# Questions at an Interface: A Nanobody Meets a DUF2283 Protein

Target, a DUF2283 domain-containing protein from Chloroflexota: MKVRYDREADILVIEWLPGGVIDHAEHTGSLIAHFTADGRLVLLEILDARRFLAQVLQAALQGEGVLT

Starting binder, a nanobody of 126 residues: QVQLQESGGGLVQAGGSLRLSCAASGSISRIYAMGWYRQAPGKEREFVAGIYRNGITGYADSVKGRFTISRDNAKNTVYLQMNSLKPEDTAVYYCAVIERPSERFSLGNPEDYDYWGQGTQVTVSS

Modelled complex:
Amino acid sequence: MKVRYDREADILVIEWLPGGVIDHAEHTGSLIAHFTADGRLVLLEILDARRFLAQVLQAALQGEGVLT
Amino acid sequence: QVQLQESGGGLVQAGGSLRLSCAASGSISRIYAMGWYRQAPGKEREFVAGIYRNGITGYADSVKGRFTISRDNAKNTVYLQMNSLKPEDTAVYYCAVIERPSERFSLGNPEDYDYWGQGTQVTVSS
Repeated sequence: MKVRYDREADILVIEWLPGGVIDHAEHTGSLIAHFTADGRLVLLEILDARRFLAQVLQAALQGEGVLT
Repeated sequence: QVQLQESGGGLVQAGGSLRLSCAASGSISRIYAMGWYRQAPGKEREFVAGIYRNGITGYADSVKGRFTISRDNAKNTVYLQMNSLKPEDTAVYYCAVIERPSERFSLGNPEDYDYWGQGTQVTVSS
């Protein structure tokens, strides 16, 4: 699994299956997922990545308790 | 509104090469993919090559190994390098973009593309 960040576009790119042959993409909300013809995830793009990461961090901090 | 400007078409001898360009301009929010389609007289428009914003490419079987698609990230521009041209490559070549993707989209489905260029003629003589 490789993770890249496109700073100009603010997109987080997660390469799930390196070398997979992409057949199609699915777009929902802030996510674009690229699949093989038989439905295996090859690559995931997270749009508006800074906002996504801030929300993930906030949730993780709340789940781990409060640091004082 | 997105406007597409193709260039680079022309007349070339079989075995020759051409490089097509397509620049997207206008009110552009985000381009998810750019592609090239072609239409010969009496035939339906067919997929040639496409590239997702992330750089992943797709090609029609008839052009694999001869054509190369690429893009300039800074200019919203896609290129098609066409090598080893054959008379059957003679067609009007259309640039297209996906700006408003459906829930499922691919490079090779023309119904997924929102905007189309006017086309550029490529003629390959024997």

Numbering runs straight along each chain as shown. Binding effects here are estimates from modeled structures, and no experiment has tested them.

## The site and the starting contacts

The target offers a mostly stranded surface with two characters. One is acidic: D6, E8, E15, D23, E26 and E45. The other is greasy: V13, I22, I32, V42 and L43. Histidines H24, H27 and H34 lie among them.

In the starting model, the binder's CDR3 runs beside target residues D23 to H27. E103 and F105 make backbone-to-backbone hydrogen bonds with H27 and A25, F105 also packs against both, and R104 forms a salt bridge with D23. In CDR2, Y52 covers I22 and H34, I56 touches I22, and N54 reaches H34 and E45. Y32 of CDR1 rests on I32.

Call the best design so far the template. At first, it is the starting binder.

## CDR3 beside D23 to H27, and Y32 of CDR1

True or false: relative to the template, F105E in CDR3 would favor binding to the target?

Prediction: False; it would strongly disfavor binding. F105 lays an aromatic ring on A25 and H27, while E105 has no reliably modeled placement. A likely reason is that a charged side chain is a poor substitute for a greasy ring here. The template stays as it was.

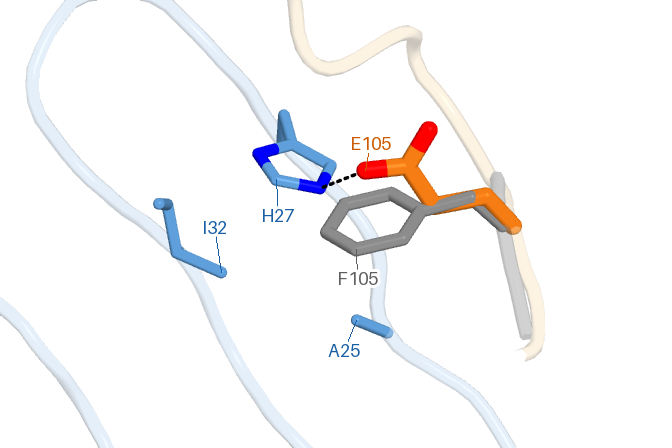
Close-up of F105E, with the old side chain in gray, the new one in orange, and target residues A25, H27 and I32 in blue. Each close-up shows one of several predicted models, with close polar atoms joined by dashes; the description keeps to bonds found in a majority of the models.

Answer with up, down, or flat: how does Y32N, in CDR1, affect binding?

Prediction: Down. Y32 packs against the target's I32, and the model gives N32 no dependable position. Asparagine is smaller, polar and has no ring, so it probably cannot replace that greasy contact. The template keeps Y32.

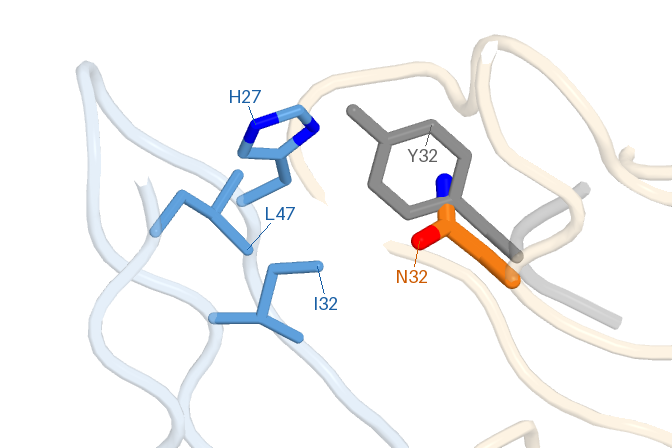
Close-up of Y32N, with target residues H27, I32 and L47.

True or false: the F105L variant would outperform the template in binding the target?

Prediction: False, it would underperform by a wide margin. Leucine is greasy too, yet L105 also lacks a trustworthy pose against A25 and H27. Read beside F105E, this suggests that the aromatic ring matters, not merely the absence of charge. F105 remains.

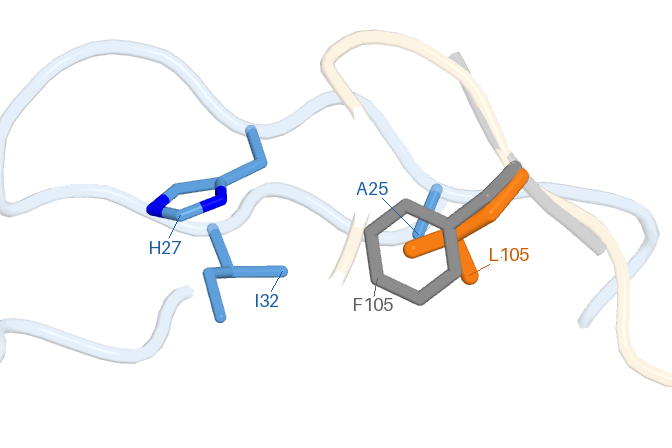
Close-up of F105L, with target residues A25, H27 and I32.

Would the R104D variant, edited in CDR3, outcompete the template for the target?

Prediction: No, plausibly it would lose, and heavily. R104 forms a salt bridge with D23, hydrogen-bonds to H24 and packs on H24 and E26. D104 has no confidently modeled arrangement. The edit turns a positive charge negative beside two acids, so repulsion is the likely trouble. R104 is retained.

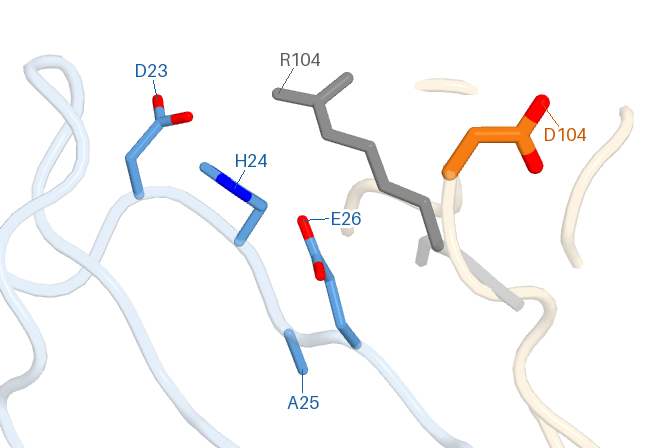
Close-up of R104D, laid onto the earlier design's pose, with target residues D23, H24, A25 and E26.

## S102 and R104 within CDR3

Judge the S102N variant: does binding to the target drop?

Prediction: No, it climbs. Yet residue 102 makes only marginal contact with H27 before and after the edit. The modeled changes lie elsewhere: R30 now hydrogen-bonds to the backbone of A9 and packs on it, Y32 packs on L47, and R104 loses its salt bridge with D23. These contacts don't show why N102 itself would help, so the cause stays open. S102N is carried forward into the template.

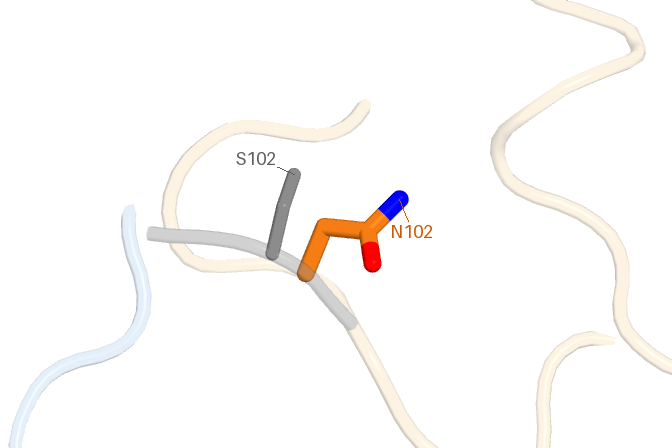
Close-up of S102N, where no target residue is close enough to be drawn.

Would R104I hurt the binder's grip on the target?

Prediction: Yes, it would weaken binding. In this template R104 forms a salt bridge with E26, hydrogen-bonds to H24 and packs on H24. I104 still packs on H24 and E26 but can make neither polar link. Losing them, the charge pairing above all, is the probable cost. The template keeps R104.

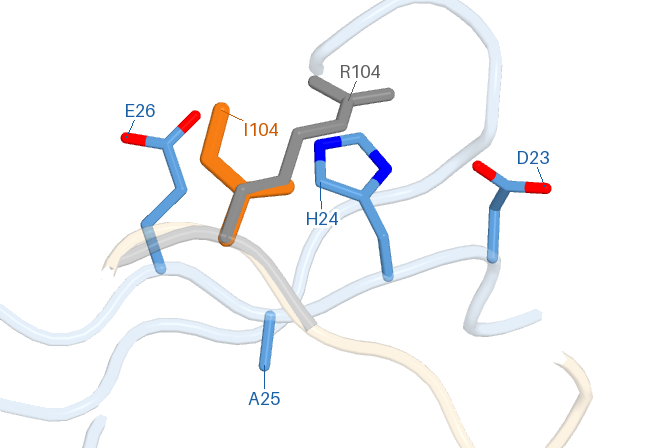
Close-up of R104I, with target residues D23, H24, A25 and E26.

## CDR2 and its neighbor R30

True or false: relative to the template, I56W in CDR2 would favor binding to the target?

Prediction: True. I56 packs only on I22. W56 packs on I22, V42, L43 and E15, and hydrogen-bonds to the backbone of G20; nearby, Y52 also gains packing on I22. The larger aromatic side chain probably pays by covering more of the greasy patch. I56W joins the template.

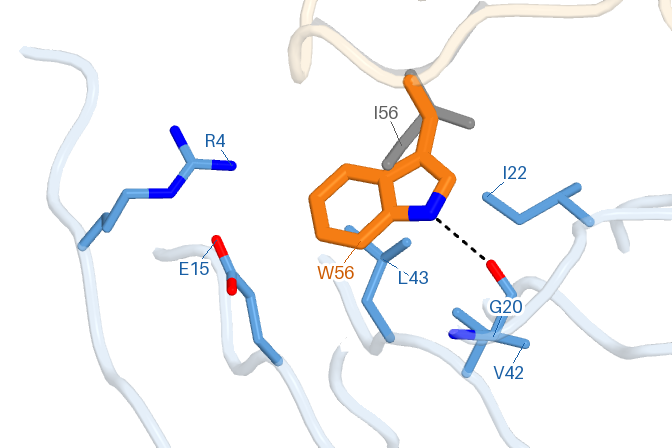
Close-up of I56W, with target residues R4, E15, G20, I22, V42 and L43.

Answer with up, down, or flat: how does the R53W variant, also edited in CDR2, affect binding?

Prediction: Down, and steeply. R53 forms salt bridges with D6 and E8 and packs on A9; W53 finds no stable contact with the target. R30 loses its contacts with A9 as well, and P101 its backbone hydrogen bond to H27. Tryptophan is large but carries no charge to answer two acids, which likely explains much of the loss. R53 stays.

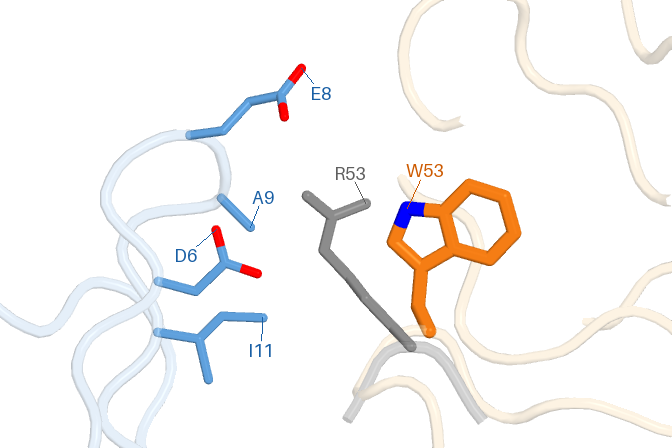
Close-up of R53W, with target residues D6, E8, A9 and I11.

True or false: the R30Y variant, edited in CDR1, would outperform the template in binding the target?

Prediction: False, the two would tie. R30 hydrogen-bonds to the backbone of A9 and packs on it, whereas Y30 packs on I11 instead. Around it, Y32 gains hydrogen bonds to H34 and E45, while N54 loses its contacts with H34 and L43. Gains and losses may simply offset each other. The template still carries R30.

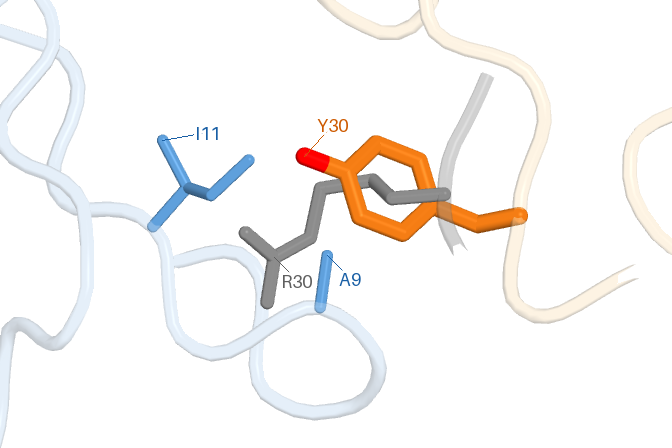
Close-up of R30Y, with target residues A9 and I11.

Would the Y52Q variant, edited in CDR2, outcompete the template for the target?

Prediction: No, plausibly it would lose by a large margin. Y52 packs on I22 and H34. Q52 hydrogen-bonds to H34 but no longer packs on I22, and R53 loses its salt bridge with D6. The polar link probably cannot make up for the missing aromatic surface. Y52 is kept.

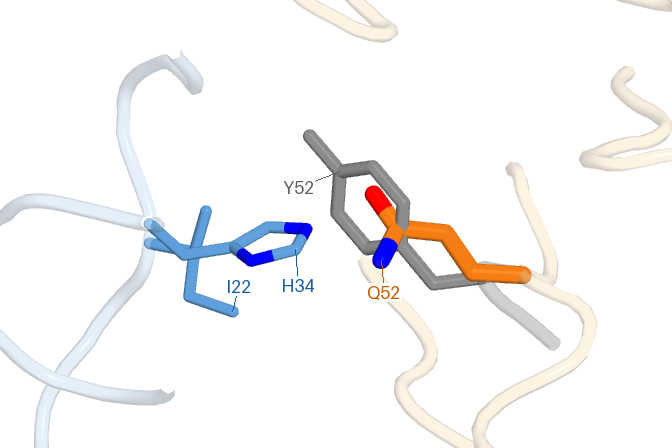
Close-up of Y52Q, with target residues I22 and H34.

## From P101 across to N54 and E103

Judge the P101F variant, edited in CDR3: does binding to the target drop?

Prediction: Yes, it drops sharply. P101 packs on H27 and makes a hydrogen bond to it through its own backbone, but F101 has no settled pose. Phenylalanine is bulkier than proline, so it may not fit where the compact residue did. P101 remains in the template.

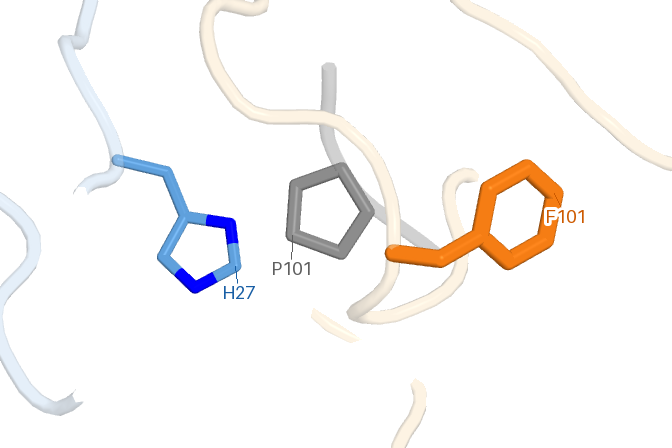
Close-up of P101F, laid onto the earlier design's pose, with target residue H27.

Would N54H, in CDR2, hurt the binder's grip on the target?

Prediction: No, it would improve it. N54 already bonds to R4 through its backbone, hydrogen-bonds to H34 and packs on L43 and E45. H54 keeps all of this and adds packing on V13 and H34. Y32 also gains hydrogen bonds to H34 and E45, though R30 lets go of A9. An aromatic ring that is still polar seems to suit this mixed surface. N54H enters the template.

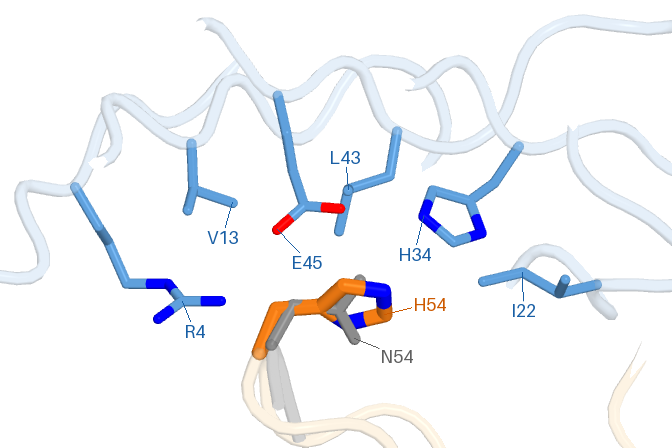
Close-up of N54H, with target residues R4, V13, I22, H34, L43 and E45.

True or false: relative to the template, E103D in CDR3 would favor binding to the target?

Prediction: False; binding would be essentially unaffected. Both E103 and D103 make the same backbone-to-backbone hydrogen bonds with H27. Since the side chain has no listed role at the interface, shortening it probably matters little. The template keeps E103.

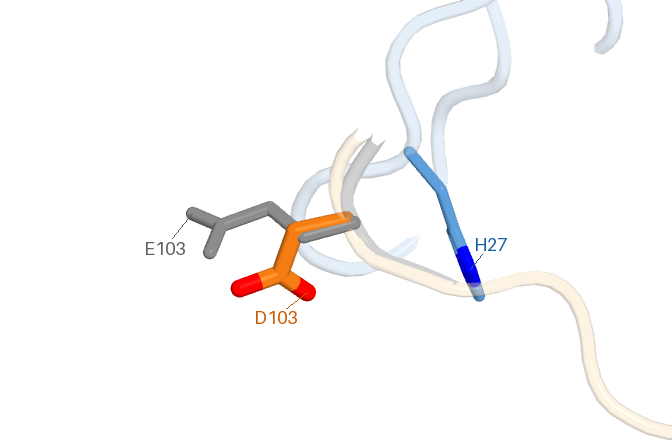
Close-up of E103D, with target residue H27.

Answer with up, down, or flat: how does the R104H variant affect binding?

Prediction: Flat. R104 packs on H24 and forms a salt bridge with E26; H104 hydrogen-bonds to E26 and packs on it, while F105 gains packing on H27. A polar link to the acid survives, which may be why the edit costs so little. R104 stays in place.

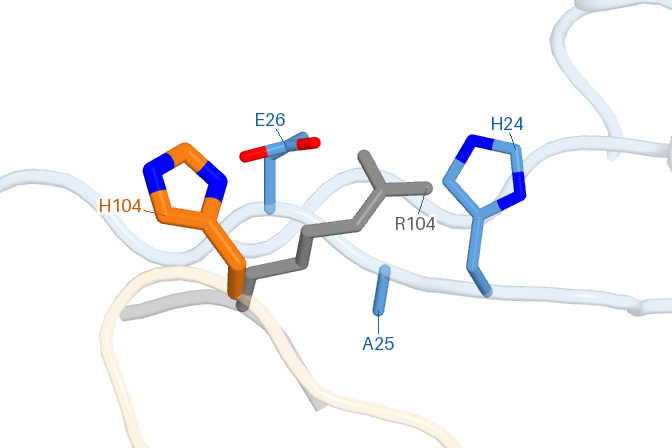
Close-up of R104H, with target residues H24, A25 and E26.

True or false: the E103Q variant would outperform the template in binding the target?

Prediction: False, the two would roughly tie. Q103 keeps the backbone hydrogen bonds with H27, just as D103 does. Removing the charge changes little, again suggesting that the backbone does the work here. E103 is retained.

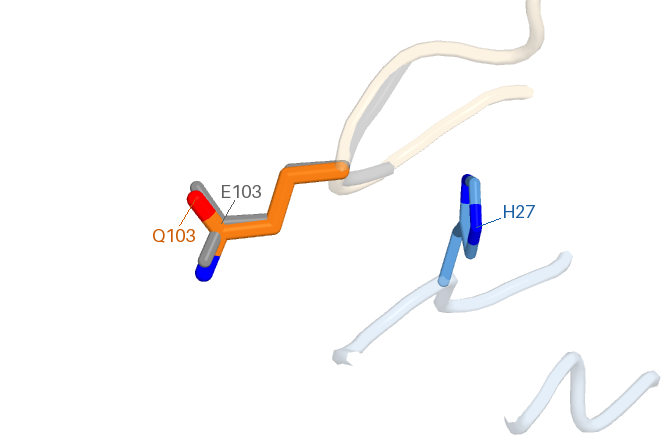
Close-up of E103Q, with target residue H27.

## H54, Y52 and R104 revisited

Would the H54K variant outcompete the template for the target?

Prediction: No, plausibly it would lose badly. H54 packs on V13, H34, L43 and E45 and hydrogen-bonds to H34, whereas K54 has no confident placement. Lysine could in principle attract E45, but it has no ring to spread over the greasy residues, a likely handicap. H54 stays.

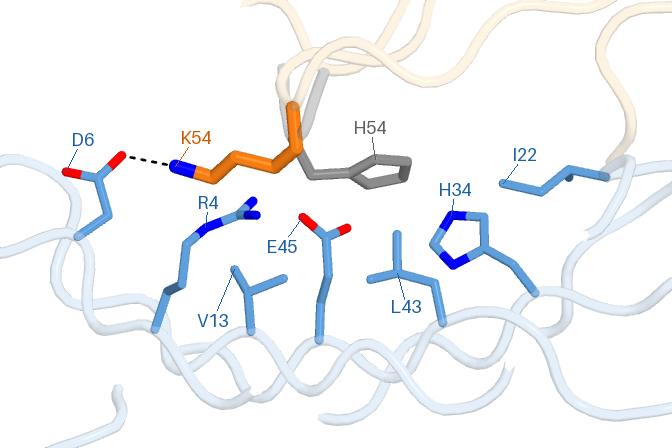
Close-up of H54K, with target residues R4, D6, V13, I22, H34, L43 and E45.

Judge the H54G variant: does binding to the target drop?

Prediction: Yes, it drops a long way. G54 scarcely meets E45, and the other contacts of H54 vanish. Y32 also loses its links to H34 and E45, despite new packing by Y32 and P101 on H27 and by R53 on I11. Glycine has no side chain to fill the space, which probably accounts for much of the decline. The template is unchanged.

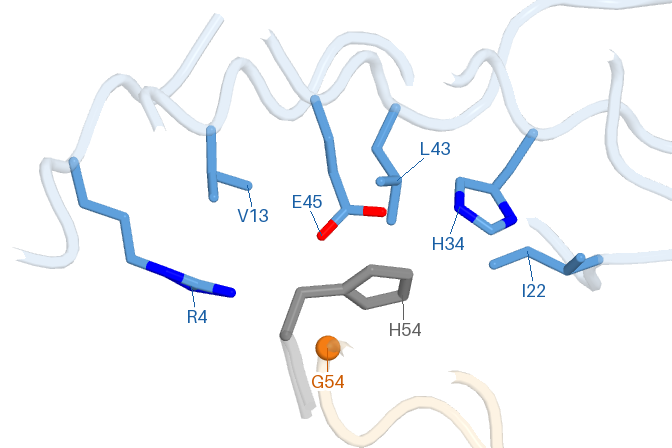
Close-up of H54G, with target residues R4, V13, I22, H34, L43 and E45.

Would Y52N hurt the binder's grip on the target?

Prediction: Yes, it would weaken binding severely. As with Q52, N52 hydrogen-bonds to H34 but gives up packing on I22. R53 loses D6, and Y32 loses its contacts with E45. Once more, a small polar side chain seems unable to stand in for the aromatic one. Y52 is kept.

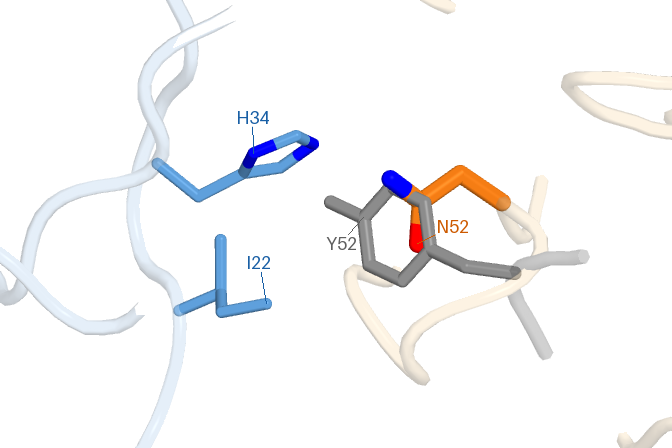
Close-up of Y52N, with target residues I22 and H34.

True or false: relative to the template, R104K would favor binding to the target?

Prediction: False; binding would be about the same. K104 packs on E26 but loses the modeled salt bridge and the packing on H24. Lysine keeps the positive charge near the acids, which may be enough to hold binding level. The template keeps R104.

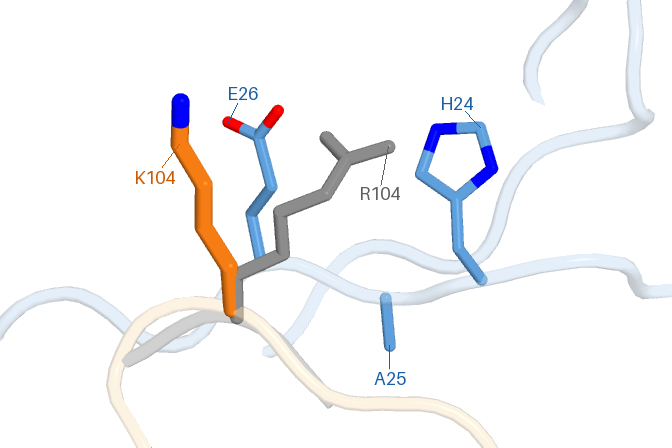
Close-up of R104K, with target residues H24, A25 and E26.

## The best design and what this target wants

The best design carries S102N, I56W and N54H, and is predicted to bind far better than the starting binder: QVQLQESGGGLVQAGGSLRLSCAASGSISRIYAMGWYRQAPGKEREFVAGIYRHGWTGYADSVKGRFTISRDNAKNTVYLQMNSLKPEDTAVYYCAVIERPNERFSLGNPEDYDYWGQGTQVTVSS

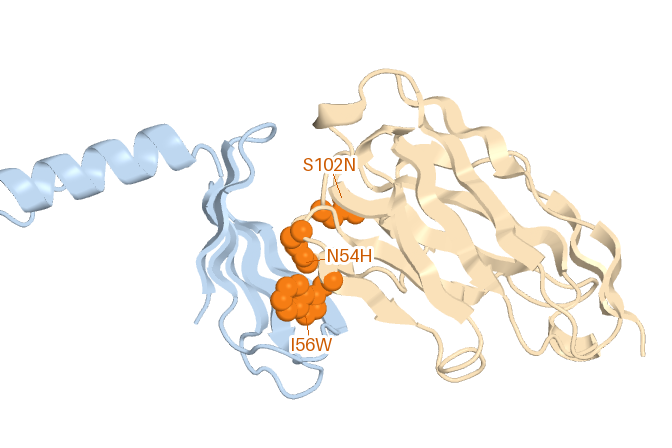
The whole final complex, with the target in pale blue, the binder in pale orange, and the side chains that differ from the start as orange spheres.

The predictions favor a binder that answers each part of the surface in kind. Over the greasy patch they favor broad aromatic side chains: tyrosine at 52 for I22 and H34, and tryptophan at 56 for I22, V42 and L43. Position 54 favors histidine, which joins a ring to polarity near V13, H34, L43 and E45; lysine and glycine both fare far worse there. Y32 is also worth keeping, for I32 and later for H34 and E45.

Against the acids, the predictions favor arginine at 53, facing D6 and E8. At 104, arginine, lysine and histidine come out about level near E26, isoleucine is worse, and aspartate far worse. An acid there is the thing to avoid.

Along D23 to H27, they favor phenylalanine at 105 and compact proline at 101. Position 103 tolerates glutamate, aspartate or glutamine, as its contact runs through the backbone. R30 appears replaceable by tyrosine, at least in the template where that edit was tried. Asparagine at 102 is favored too, but the contacts leave the reason unknown, so it is better treated as an observation than a rule.